# Fitting a nanobody to a Nocardia acyl-CoA thioesterase

The nanobody covers a patch of *Nocardia* acyl-CoA thioesterase formed by a helix near the C-terminus, the tail that follows it, and a neighbouring strand and loop. All structures and binding outcomes here are computed predictions, and none was measured in an experiment.

Target sequence: MHTYEIQLRRTDIDAQQHLNNVVFAQFLDKARADLLDRHESSGAPWRVVVAGQRLSYRQPLLFRTAPVTVTSIVERIGTTSFTLAHQVRDHENLYLSATSTLVAVGACGEPGHDTTAPRPLTGSEREYLMTLAAPRA

Starting nanobody: EVQLVESGGGLVQPGGSLRLSCAASGFTFDEYVMSWVRQAPGKGLEWVATISPLGSFTDYVDSVKGRFTISRDNAKKSLYLQMNSLRAEDTAVYYCAADLDYGDYSDGDYDYRGQGTLVTVSS

A model of the two together, with the target as the first chain:
């Protein structure tokens, strides 16, 4: 399981003193960047695009000085894509659960053409993602 | 042409051990997730164990945890299943399977699967 701690800022809070719903998605983006960066340190950067997200807001997150944690597990690995299950939480409370679908992109066209097309995940990328996987049902 | 050839099956008494092997060819072995699946007489396919492309992650069905060990040798393009403390319920045809996908699978949806090797556990 991947974990990432986030410190709240006053600018993240709306007029009702709740974390703005858009900011939850930003927390997921930060956690996902860290998750990918931990593998990229092996010298082979990987670029992904978010193909979809589903967010479920469980309870309001009020401003506080203690950090919150974004947890991430890999639910599914496909040929070109993978699915992350996220939670924004602390020890006692769940504030948000989410599912993100990510697609690996890279050079898979002719020279001089757009290189953002989907590509198969490499064995190294699959290896890393499987270390973050939930147990099979 | 992809081939997965299982071997090492046979007749064994309860409490005995067997080591299954699977020789792979025709695909980039170290990019594939490898699994053992089994089919008991008159039953559907059951997932047994999975190993990641480089071997750092393994997972097992609960009924075999602590008794079976999946391993791979990428230099030899081979997959293994060490089966210890065998029980009558382990009697099945065992298949080597390869897939790029991993996750919430139902059984039977692998890119490649061998023809199987029979394991019979009988007193």
């Amino acid at each position: 399981m991947h974990t990432y701690e986030i410190q709240l800022r006053r600018t993240d809070i709306d007029a009702q003193q709740h974390l703005n719903n858009v900011v939850f998605a930003q927390f997921l983006d930060k956690a996902r960047a860290d998750l990918l960066d931990r593998h990229e340190s092996s010298g082979a950067p990987w670029r992904v695009v978010v193909a979809g997200q589903r967010l479920s807001y469980r309870q309001p997150l009020l401003f506080r000085t203690a950090p919150v944690t974004v947890t991430s597990i890999v639910e599914r690995i496909g040929t070109t894509s993978f699915t992350l299950a996220h939670q924004v939480r602390d020890h006692e409370n769940l504030y948000l659960s989410a599912t993100s679908t990510l697609v690996a992109v890279g050079a898979c066209g002719e020279p001089g053409h757009d290189t953002t097309a989907p590509r198969p995940l490499t064995g190294s990328e699959r290896e890393y993602l499987m270390t973050l996987a939930a147990p099979r049902a | 042409e992809v081939q997965l050839v299982e071997s090492g099956g046979g007749l064994v008494q309860p409490g005995g051990s067997l080591r299954l092997s699977c020789a792979a060819s025709g695909f980039t072995f170290d990019e594939y997730v490898m699994s053992w699946v089994r089919q008991a007489p008159g039953k559907g396919l059951e997932w047994v164990a999975t190993i990641s492309p480089l071997g750092s992650f393994t997972d097992y069905v609960d009924s075999v945890k602590g008794r079976f060990t999946i391993s791979r040798d990428n230099a030899k393009k081979s997959l293994y299943l060490q089966m210890n403390s065998l029980r009558a319920e382990d009697t099945a045809v065992y298949y080597c399977a390869a897939d790029l996908d991993y996750g919430d699978y139902s059984d039977g949806d692998y890119d490649y699967r061998g023809q199987g090797t029979l394991v019979t556990v009988s007193s």

Residues are numbered sequentially along each chain, without an antibody numbering scheme. Each round makes one mutation in the incumbent, the best design so far.

## 1. D101T

What happens when threonine replaces Asp101 in the binder's CDR3 loop?

D101T is expected to be a stronger binder and becomes the incumbent. Aspartate rests against target Gly78 and hydrogen-bonds to the backbone of Thr79, while threonine keeps only the Gly78 contact. Partly burying a charge may cost more than that bond repays.

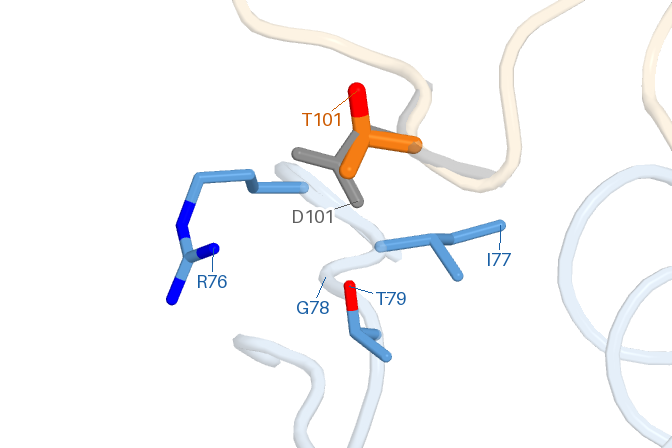
D101T is shown with the old side chain gray, the new one orange, and target Arg76, Ile77, Gly78 and Thr79 blue. Each close-up shows one of several predicted models, with close polar atoms joined by dashes; the text counts only contacts that most of the models share.

## 2. G103H

How does histidine fare in place of CDR3's Gly103?

A far weaker binder is expected from G103H, so glycine stays. Gly103 only grazes target Glu75 and Arg76, and with histidine the nanobody cannot be placed reliably. The loop may need glycine's small size or flexible backbone.

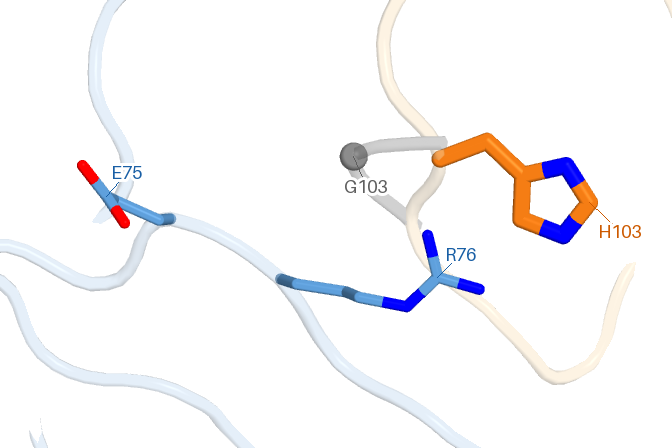
G103H appears beside target Glu75 and Arg76.

## 3. Y105E

What follows from exchanging Tyr105 in CDR3 for glutamate?

Predicted binding is about the same with Y105E, and the incumbent stands. Tyrosine lies against target Arg136, whereas glutamate meets Arg76 and forms a salt bridge. One arginine contact seems to substitute for the other.

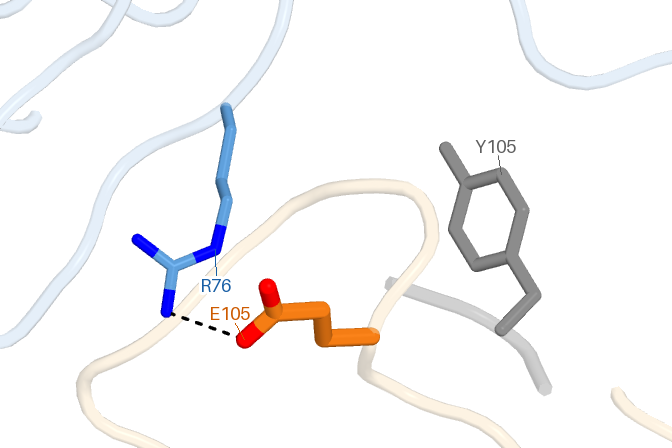
Y105E is shown with target Arg76, the old binder overlaid on the new pose.

## 4. G55H

What does histidine do at Gly55 in CDR2?

G55H is expected to be a weaker binder and is dropped. Both residues hydrogen-bond through their backbone to target Glu127, so the contacts do not explain the loss.

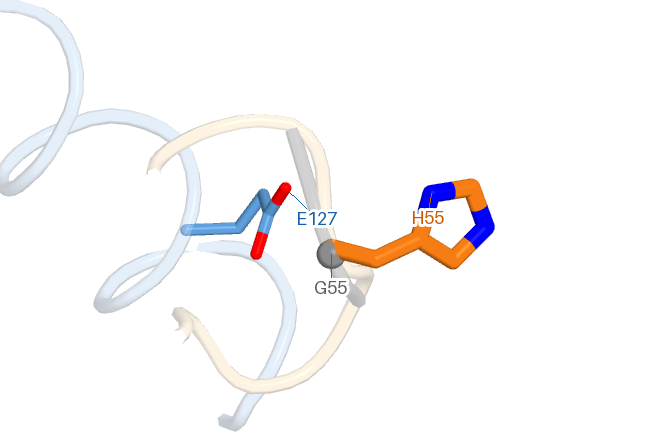
G55H is drawn with target Glu127.

## 5. Y102R

How does arginine compare with CDR3's Tyr102?

The prediction for Y102R is a much weaker binder, so tyrosine remains. Tyr102 makes a backbone-to-backbone hydrogen bond with target Ile77 and nestles against Ile77, Met130 and Ala133. Arginine yields no dependable bound structure, plausibly because its charge suits this nonpolar patch poorly.

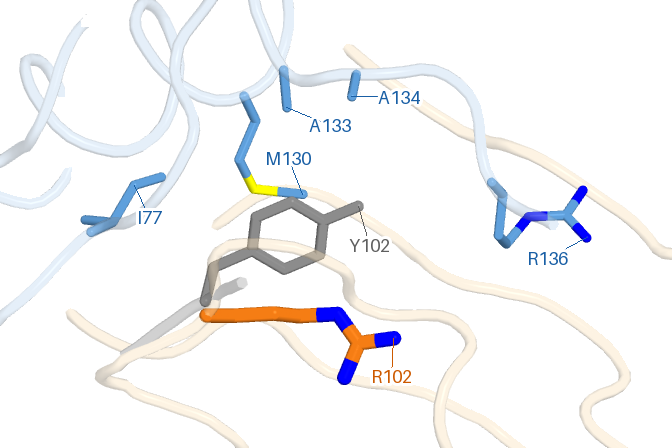
Y102R appears with target Ile77, Met130, Ala133, Ala134 and Arg136.

## 6. F57A

What comes of trimming Phe57 in CDR2 to alanine?

F57A is expected to bind about as well, and the incumbent is unchanged. Alanine touches target Met130 as phenylalanine does, although binder Pro53 loses contact with target Gly123. The ring appears dispensable.

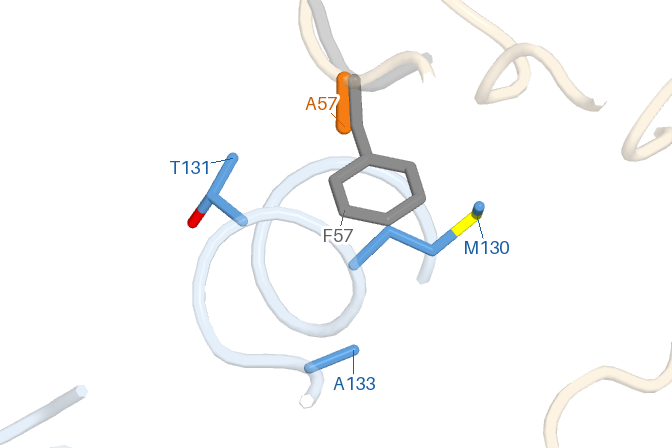
F57A is shown with target Met130, Thr131 and Ala133.

## 7. L54F

What if CDR2's Leu54 becomes phenylalanine?

A stronger binder is expected, and L54F is carried forward. In the incumbent, leucine leans on target Glu127 and hydrogen-bonds to it through the backbone. Phenylalanine keeps both interactions and also covers Gly123 and Ser124. Its flat ring probably fits well over these small residues at the start of the helix.

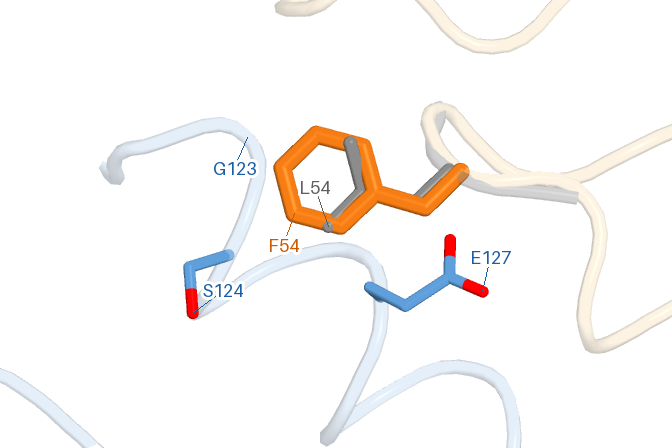
L54F is drawn with target Gly123, Ser124 and Glu127.

## 8. G103Y

How does the design respond to tyrosine at Gly103 in CDR3?

G103Y is expected to be a far weaker binder and is set aside. Glycine's faint contact with target Glu75 and Arg76 gives way to an uncertain placement of the whole nanobody. As with histidine, a ring may crowd the strand or distort the loop.

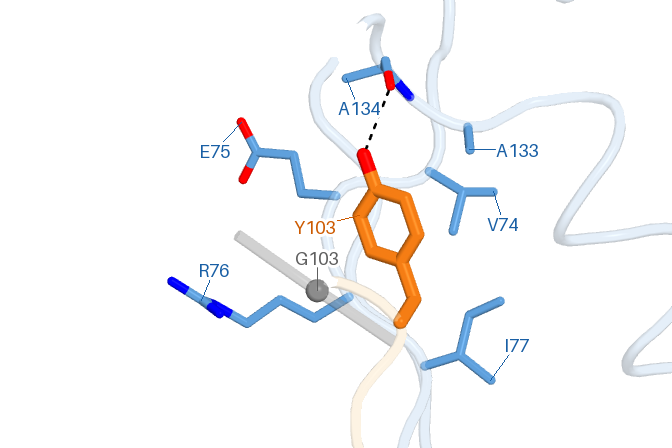
G103Y appears with target Val74 through Ile77, Ala133 and Ala134.

## 9. V33I

What is the effect of lengthening Val33 in CDR1 to isoleucine?

With V33I the design is expected to be a stronger binder, and it takes over as incumbent. Both side chains touch target Met130. The extra carbon may fill the space beside the methionine more snugly.

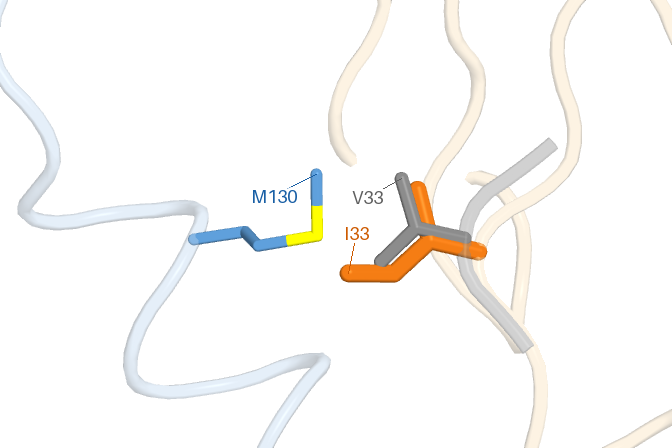
V33I is shown beside target Met130.

## 10. F54Y

What does adding a hydroxyl to CDR2's Phe54 do?

F54Y leaves expected binding essentially level, so phenylalanine stays. Tyrosine preserves the contacts with target Gly123, Ser124 and Glu127 and adds a hydrogen bond to the Ser124 backbone. That bond may merely replace one made with water.

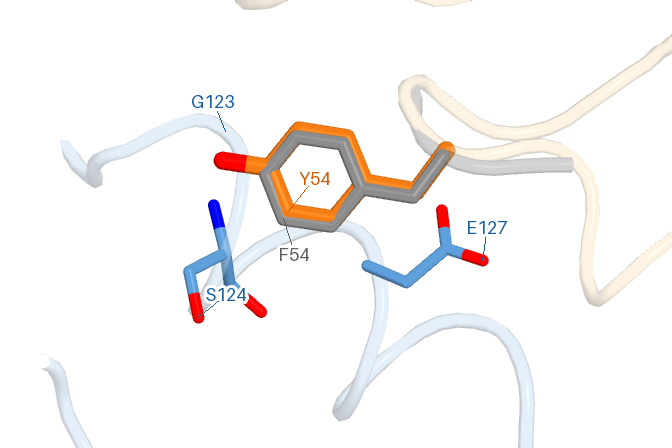
F54Y is drawn with target Gly123, Ser124 and Glu127.

## 11. G55D

How does aspartate fare at Gly55 in CDR2?

Neither a stronger nor a weaker binder is expected from G55D, which is not kept. The backbone bond to target Glu127 persists, and elsewhere binder Asp104 gains contact and a salt bridge with target Arg76. Glycine therefore seems inessential here, and histidine's setback may reflect its larger side chain.

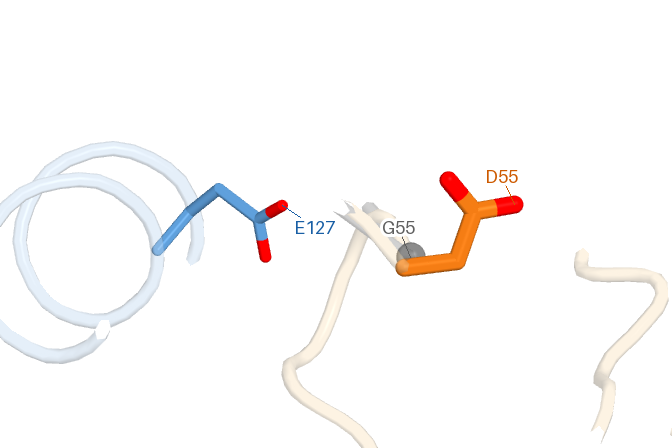
G55D appears beside target Glu127.

## 12. I33G

What happens when CDR1's Ile33 becomes glycine?

I33G is expected to be a much weaker binder, and isoleucine is retained. Without the side chain that meets target Met130, no convincing complex emerges. Glycine, valine and isoleucine together suggest that nonpolar filling matters here.

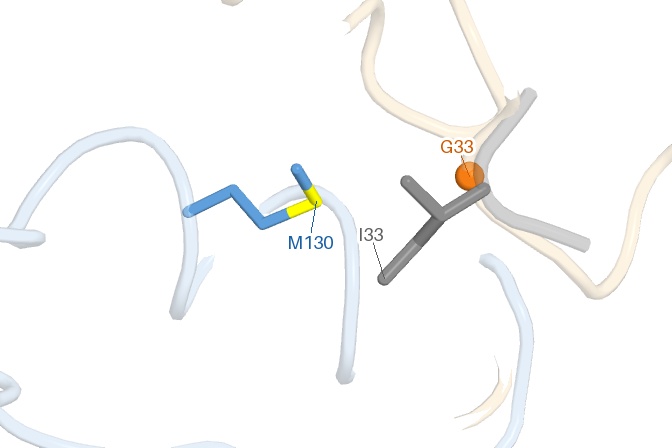
I33G is shown with target Met130.

## 13. Y102K

What does lysine do in place of Tyr102 in CDR3?

A far weaker binder is predicted, so Y102K is discarded. Tyrosine bridges target Ile77, Met130 and Ala133, while the lysine variant has no trustworthy bound position. Like arginine, this flexible, charged chain seems a poor substitute for the ring.

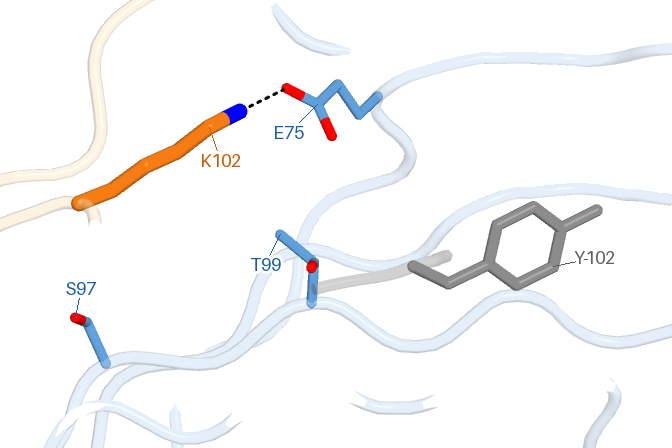
Y102K is shown with target Glu75, Ser97 and Thr99, the old binder superimposed on the new pose.

## 14. T101W

How does tryptophan compare with CDR3's Thr101?

T101W is expected to be a weaker binder, leaving threonine in place. Both touch target Gly78, and binder Tyr102 even gains a hydrogen bond to the backbone of target Ala134. The contacts leave the decline unexplained, though the bulky ring may fit awkwardly.

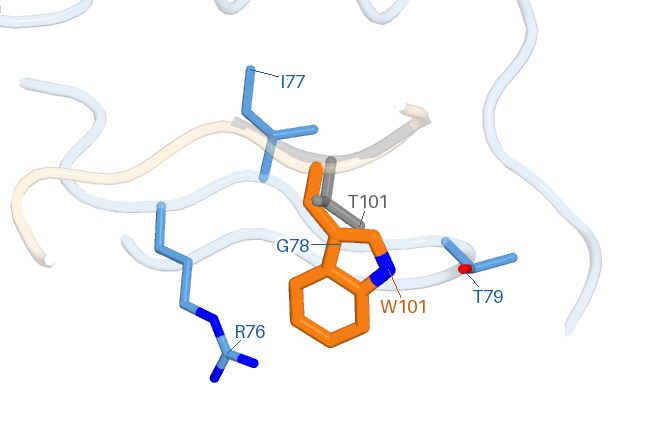
T101W appears with target Arg76, Ile77, Gly78 and Thr79.

## 15. D59Y

What if Asp59 in CDR2 becomes tyrosine?

The expectation for D59Y is a far weaker binder, and aspartate stays. Asp59 hydrogen-bonds to the backbone of target Arg136, whereas the mutant cannot be positioned with confidence. Losing that tether, adding bulk, or both could be responsible.

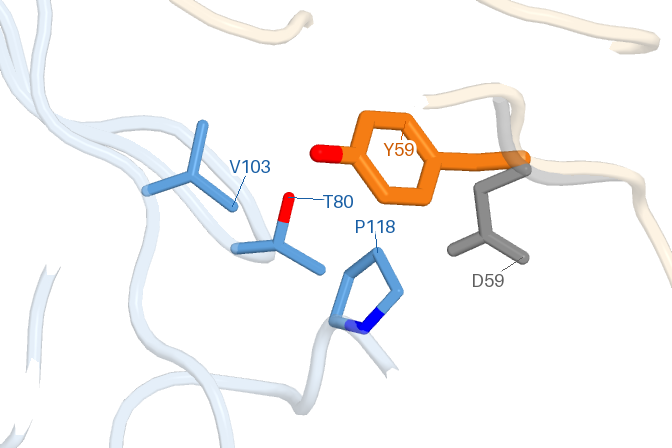
D59Y is drawn with target Thr80, Val103 and Pro118, the old binder overlaid on the new pose.

## 16. S56R

What comes of swapping CDR2's Ser56 for arginine?

S56R is expected to be a comparable binder, so the incumbent holds. Serine hydrogen-bonds to target Glu127 through both backbone and side chain. Arginine keeps the backbone bond and lies against the glutamate, apparently an even trade.

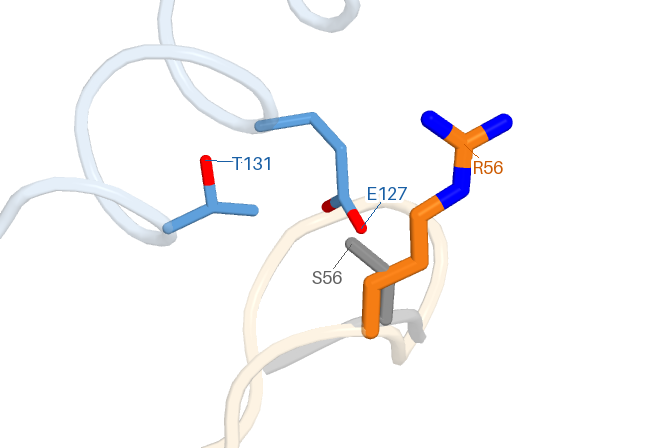
S56R is shown with target Glu127 and Thr131.

## What this target wants from a binder

The best design overall carries V33I, L54F and D101T. It is expected to be a far stronger binder than the starting nanobody, with moderate confidence in the modelled interface.

Final nanobody: EVQLVESGGGLVQPGGSLRLSCAASGFTFDEYIMSWVRQAPGKGLEWVATISPFGSFTDYVDSVKGRFTISRDNAKKSLYLQMNSLRAEDTAVYYCAADLTYGDYSDGDYDYRGQGTLVTVSS

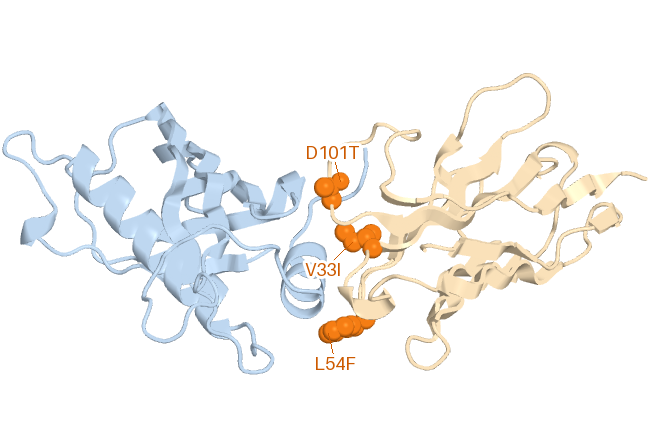
The whole complex shows the target in pale blue and the binder in pale orange, with the V33I, L54F and D101T side chains as orange spheres.

The predictions favor a nonpolar core around target Met130, with isoleucine at binder position 33 and Tyr102 spanning from there to target Ile77. On the helix, they favor an aromatic ring at binder position 54 over target Gly123 and Ser124, while binder Ser52 and the backbone of residues 54 to 56 hold target Glu127. A small, uncharged threonine does best at binder position 101 beside target Gly78, and binder Asp59 is worth keeping as a link to the target's tail.

Binder positions 55, 56, 57 and 105 each accept a quite different side chain without predicted gain, and an added hydrogen bond or salt bridge does not reliably help. The predictions advise against a positive charge replacing Tyr102, glycine at 33, and rings at 55, 59, 101 or 103.